The surface covered by the binder was rich in arginine, with hydrophobic side chains lying among the charges. It was formed by helices, loops and part of a strand in the DUF7124 domain-containing protein from Halococcus salifodinae. The binder was a three-helix minibinder of 81 residues.

Target: MTLAVDLAALHRLQNPRAVVVDTRQWAQHVGIVAKDSDAAVGFTTRHVIRRDFPRNSCDRKTALKNAHSRFKTDRHVYVGVEDSRILAEGSEWEFLYVETAAEMAGWLLGDDTCDDRTLRARLRKLF

Starting binder: QEELLKLTEDALEDYNKALDENEDYDYSDYYKDWEKWVRLFEMLEKAVDAGDKKKMKILAPQLIKAIKKSTAKVKAYKAAQ

Every structure and every effect on binding described here was computed, and none was measured. Substitutions were always made in the binder, and each mutant was compared with the baseline, the best design up to that point, which was initially the starting sequence.

In the E9K mutant, the predicted interaction with the target was greatly weakened. Glu9, in the binder's first helix, had formed a salt bridge with target Arg120, whereas the lysine lay against target Phe127. The binder shifted, and its Asp24 lost a salt bridge to target Arg70. Replacing an attraction to arginine with a like charge probably unsettled the pose, and the baseline was retained.

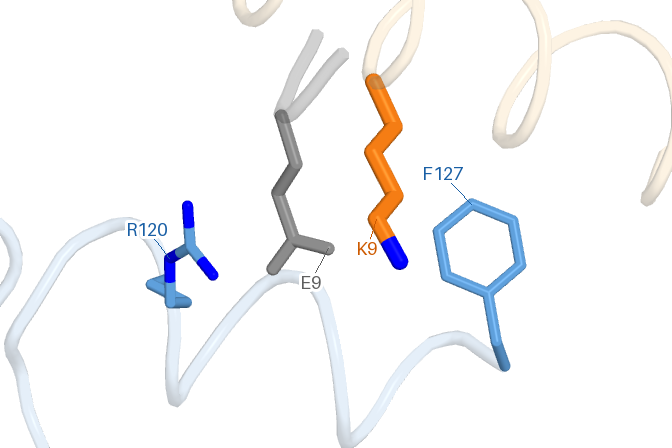
E9K beside target Arg120 and Phe127, with the old side chain gray, the new one orange and target residues blue. In every panel, a dashed line is a polar contact in that particular model; the description keeps to bonds found in a majority of the models.

For D20W, the forecast was much worse binding. Asp20, also in the first helix, had hydrogen-bonded to target Ser57 and, backbone to backbone, to target Arg55. Tryptophan spread across target Ser37, Val41, Arg51 and residues 55 to 57 but made none of those bonds, and the neighboring binder loop lost its links to target Arg70. Broader contact apparently could not replace well-placed polar interactions, so Asp20 stayed.

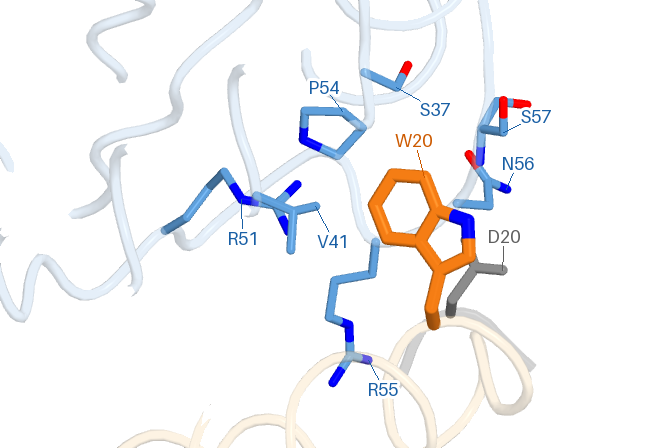
D20W among target Ser37, Val41, Arg51, Arg55, Asn56 and Ser57.

Modelled binding after Y31H was sharply reduced. Tyr31, in the binder's second helix, had rested against target His29, Arg50 and Asp52 and hydrogen-bonded to His29 and Asp52. The mutant could not be placed reliably on the target and was discarded. The shorter histidine may have been unable to span this site.

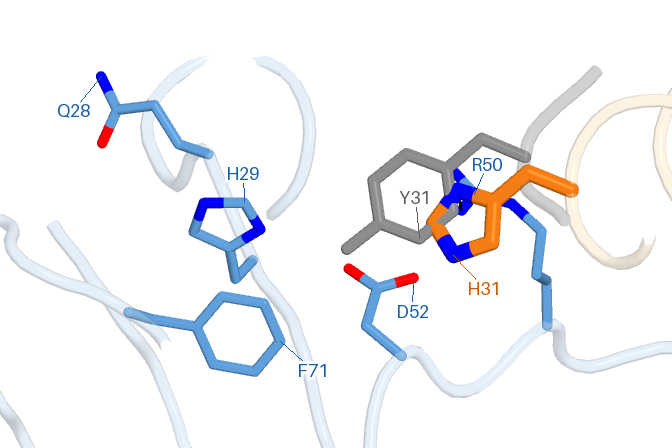
Y31H with target His29, Arg50 and Asp52.

Taken on its own, Y30H appeared to disfavor predicted binding strongly. The binder's Tyr30 had lain against target Arg50 and Arg55 while hydrogen-bonding to the backbone of target Arg51. No dependable pose emerged with histidine, whose smaller ring plausibly offered the arginines too little surface, and the baseline stood.

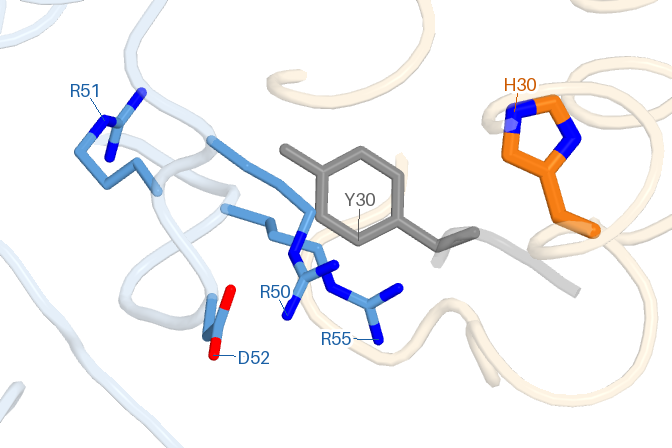
Y30H laid onto the earlier design's pose, near target Arg50, Arg51, Asp52 and Arg55.

In the E21K/Y27L mutant, the computed interaction was much weaker. Glu21, in the first helix, had made no persistent contact, while Tyr27, in the second, had touched target Arg55 and Phe71. The mutant's placement was uncertain, and neither substitution was kept. Added positive charge near an arginine-rich surface could have been responsible, as could the lost ring, but the two effects were not separated.

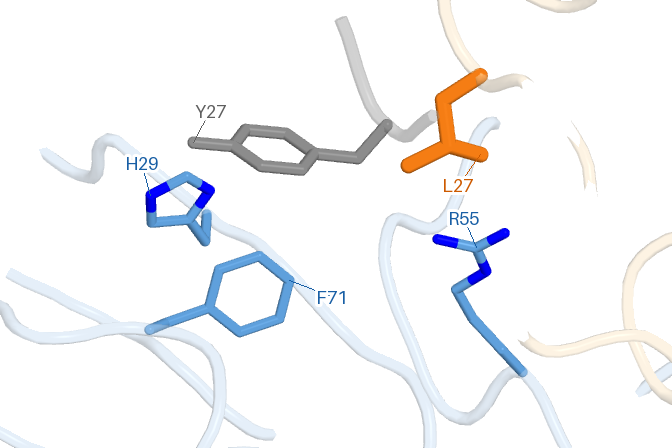
Y27L, from E21K/Y27L, with target His29, Arg55 and Phe71.

With E13Y, the prediction was better binding. Glu13, in the first helix, had found no lasting partner, whereas tyrosine reached target Val41, a nonpolar side chain better suited to a ring than to a carboxylate. The binder's Leu5 and Lys6 also gained contacts with target Leu119 and Arg120, respectively, although its Asn16 left Val41 and some backbone hydrogen bonds disappeared. The added hydrophobic contact probably outweighed these losses, and E13Y became the baseline.

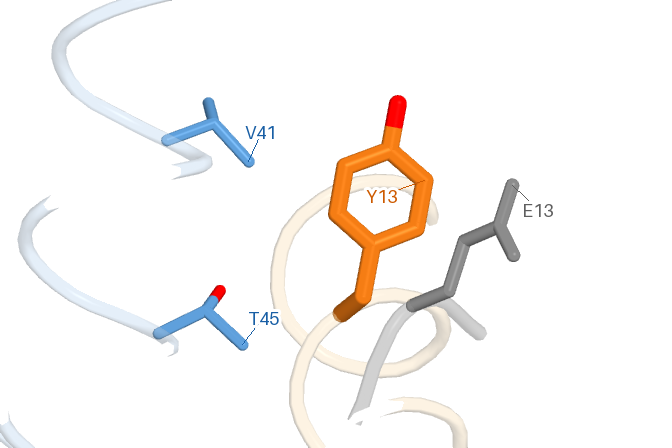
E13Y next to target Val41 and Thr45.

Predicted binding after Y31A fell steeply. In this baseline the binder's Tyr31 lay against target Arg50, which alanine only grazed. Contacts between the start of the first helix and target Leu119, Arg120 and Arg124 were also lost, though binder Asp20 gained new ones. Like the histidine result, this suggested that position 31 needed a large side chain, and the tyrosine remained.

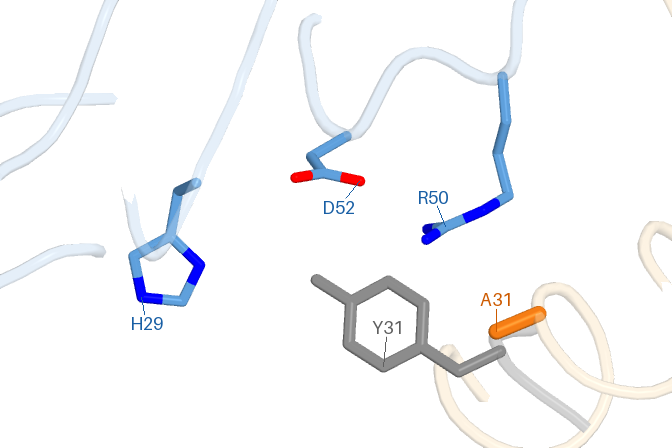
Y31A with target His29, Arg50 and Asp52.

Taken together, Y30H/P61K appeared highly unfavorable to modelled binding. The binder's His30 preserved the hydrogen bond to the backbone of target Arg51 but gave up the tyrosine's packing against target Arg50, Arg51 and Arg55. Position 61, in the third helix, had no stable contact as either proline or lysine. The pair was dropped, and the earlier single mutant made histidine the likelier cause.

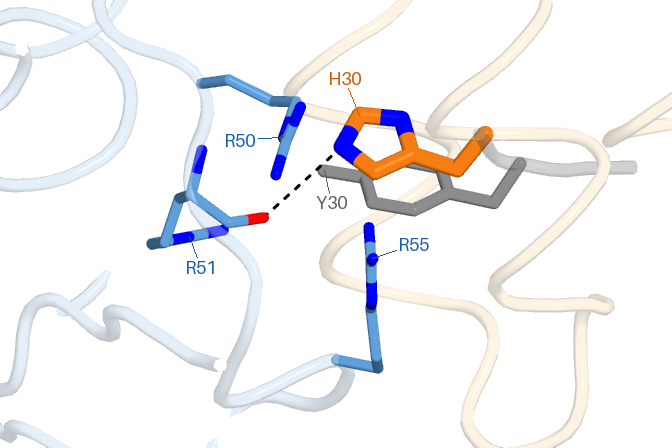
Y30H, from Y30H/P61K, with target Arg50, Arg51 and Arg55.

In the F41Y mutant, the predicted interaction was strengthened. Both rings, projecting from the second helix, contacted target Arg17, Val48 and Leu119. Elsewhere, binder Asp20 gained a salt bridge to target Arg51, and binder Tyr31 reached target Asp52. A hydroxyl might suit a site bordered by arginine, but the unchanged local contacts did not explain the gain. F41Y joined E13Y in the baseline.

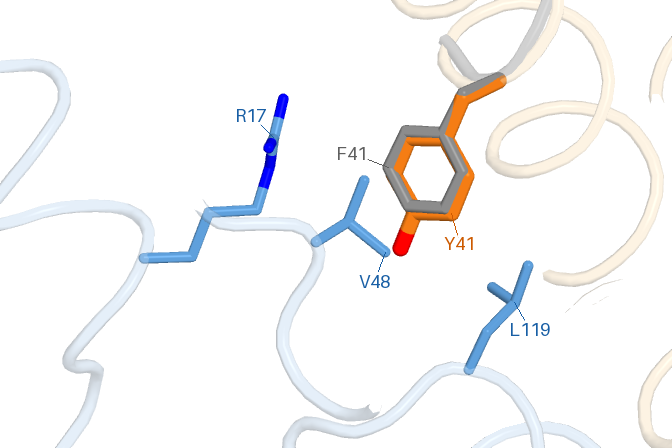
F41Y among target Arg17, Val48 and Leu119.

For E9K/Y31F, far poorer binding was expected. The binder's Phe31 retained the tyrosine's packing against target Arg50 and Asp52. Its Lys9 again exchanged the salt bridge with target Arg120 for contact with Phe127, and its Glu2 lost hold of target Arg124. The mutant was set aside, but because E9K had been damaging alone, it revealed little about the value of the Tyr31 hydroxyl.

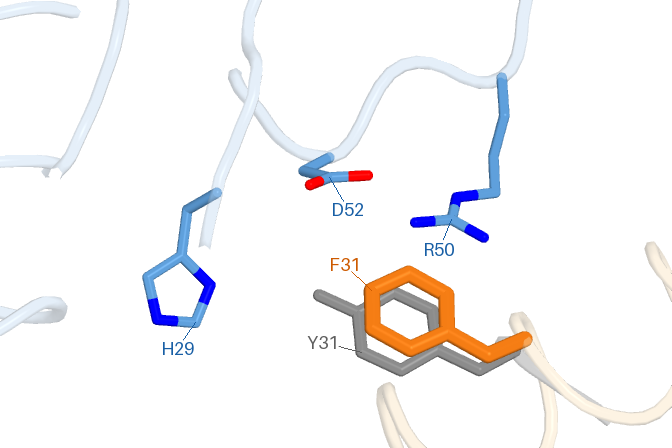
Y31F, from E9K/Y31F, with target His29, Arg50 and Asp52.

Computed binding after L19D dropped markedly. Leu19, late in the first helix, had only brushed target Arg55, yet the aspartate mutant had no trustworthy pose and was not kept. So light a contact did not account for the loss. Leucine may have supported the binder's own fold, and aspartate is a poor helix former.

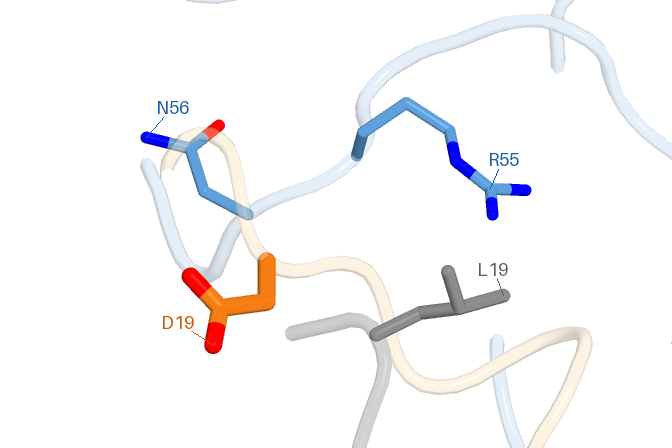
L19D near target Arg55 and Asn56.

As a pair, E2M/D49P appeared to work heavily against predicted binding. Glu2, opening the first helix, had formed a salt bridge with target Arg124, which methionine scarcely reached. Asp49, late in the second helix, had paired with target Arg122, whereas proline made no regular contact and may also have distorted the helix. The loss could not be assigned to either substitution, and both acidic residues were retained.

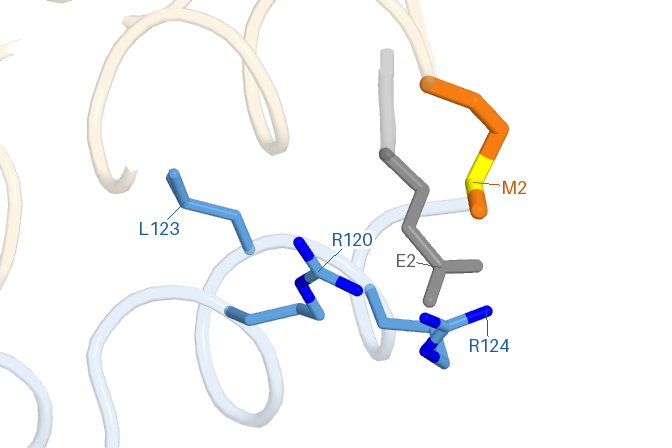
E2M, from E2M/D49P, with target Arg120, Leu123 and Arg124.

In the E23P/Y27L mutant, the modelled interaction was stronger. In the binder's loop, Pro23 lost the glutamate's hydrogen bond to target Asn56 but lay against both Arg55 and Asn56. Binder Leu27 kept only target Phe71, giving up the tyrosine's contacts with Asp52, Arg55 and Arg70. Meanwhile, binder Tyr31 recovered its hydrogen bonds to target His29 and Asp52. Proline may have stiffened the loop, and leucine may have let Tyr31 settle, but neither was tested alone. Both entered the baseline. Since Y27L had fared badly with E21K in an earlier background, its value could not be judged apart from its context.

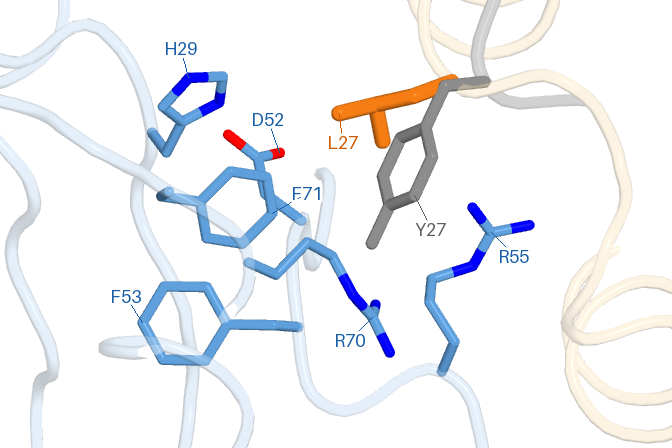
Y27L, from E23P/Y27L, with target Asp52, Arg55, Arg70 and Phe71.

The prediction for Y30H/V38A was much weaker binding. The binder's His30 kept neither the tyrosine's contact with target Arg50 nor its bond to the Arg51 backbone. Further along the second helix, alanine lost the faint contact of Val38 with target Arg17. Histidine was again the more probable culprit, and the baseline was unchanged.

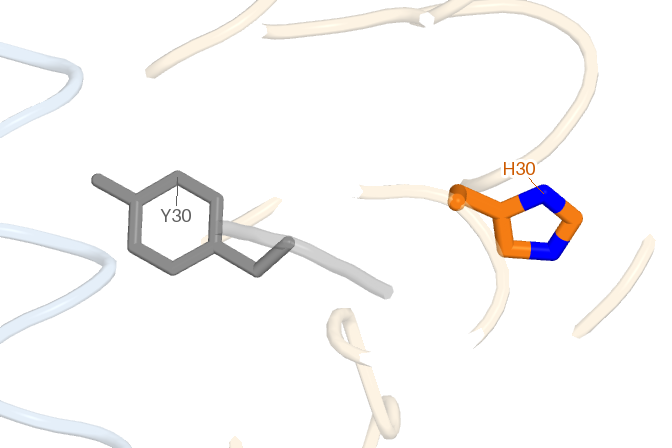
Y30H, from Y30H/V38A, with the old binder laid onto the new pose and no target residue close enough to be drawn.

Predicted binding after Y30H alone, made in this same baseline, was greatly reduced. Where the binder's Tyr30 had engaged target Arg50 and the Arg51 backbone, histidine left the whole pose in doubt. V38A was therefore not needed for a large loss, and the tyrosine stayed.

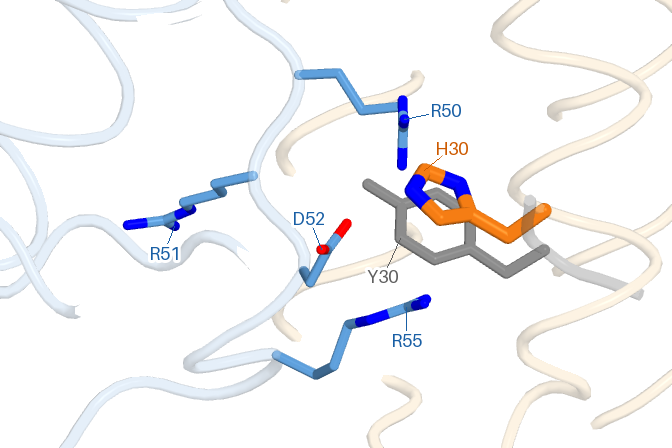
Y30H with target Arg50, Arg51, Asp52 and Arg55.

In combination, E2D/E9Q appeared strongly detrimental to computed binding. The binder's Glu2 had formed salt bridges with target Arg120 and Arg124, and its Glu9 with Arg120. The mutant could not be positioned with confidence and was rejected. Aspartate kept the charge with less reach, and glutamine kept the reach without the charge, so either could have loosened this network.

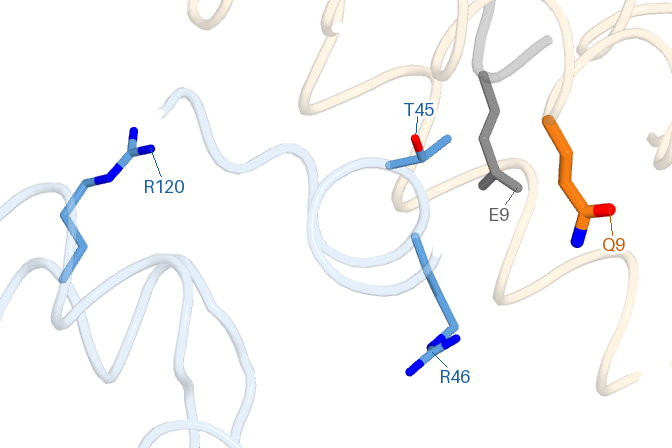
E9Q, from E2D/E9Q, with target Thr45, Arg46 and Arg120.

The best design overall carried E13Y/E23P/Y27L/F41Y. Its interface was modelled with confidence, and its predicted binding was far better than that of the starting design.

Final binder: QEELLKLTEDALYDYNKALDENPDYDLSDYYKDWEKWVRLYEMLEKAVDAGDKKKMKILAPQLIKAIKKSTAKVKAYKAAQ

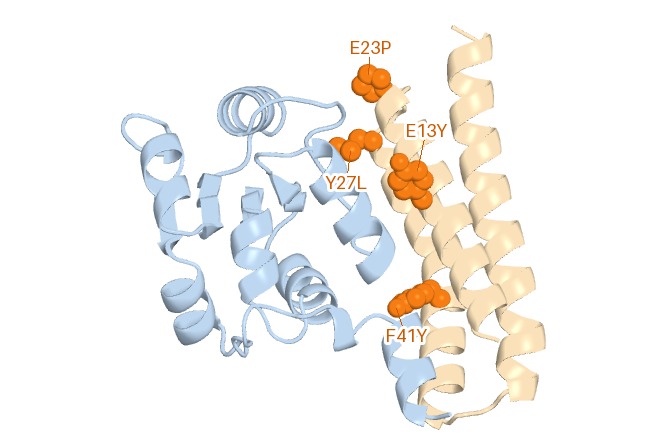
The whole final complex, with the target pale blue, the binder pale orange and side chains that differ from the start as orange spheres.

The predictions favored a binder that met this target's arginines with both acids and aromatic rings. Glutamate at binder position 9 faced target Arg120, supported by binder Glu2 and Asp49 opposite target Arg124 and Arg122. Binder Asp20 paired with target Arg51, and binder Tyr30 and Tyr31 held the target loop from Arg50 to Asp52. Tyrosine was also preferred at binder position 13, over target Val41, and at 41, among target Arg17, Val48 and Leu119, while Pro23 and Leu27 were favored as a pair. Binder Leu5, Leu12, Trp34 and Trp37 supplied further hydrophobic contact but were never varied. The predictions argued against positive charge at position 9, smaller side chains at 30 or 31, tryptophan at 20 and aspartate at 19, and more tentatively against shortening or neutralizing the acids that reached the target's arginines.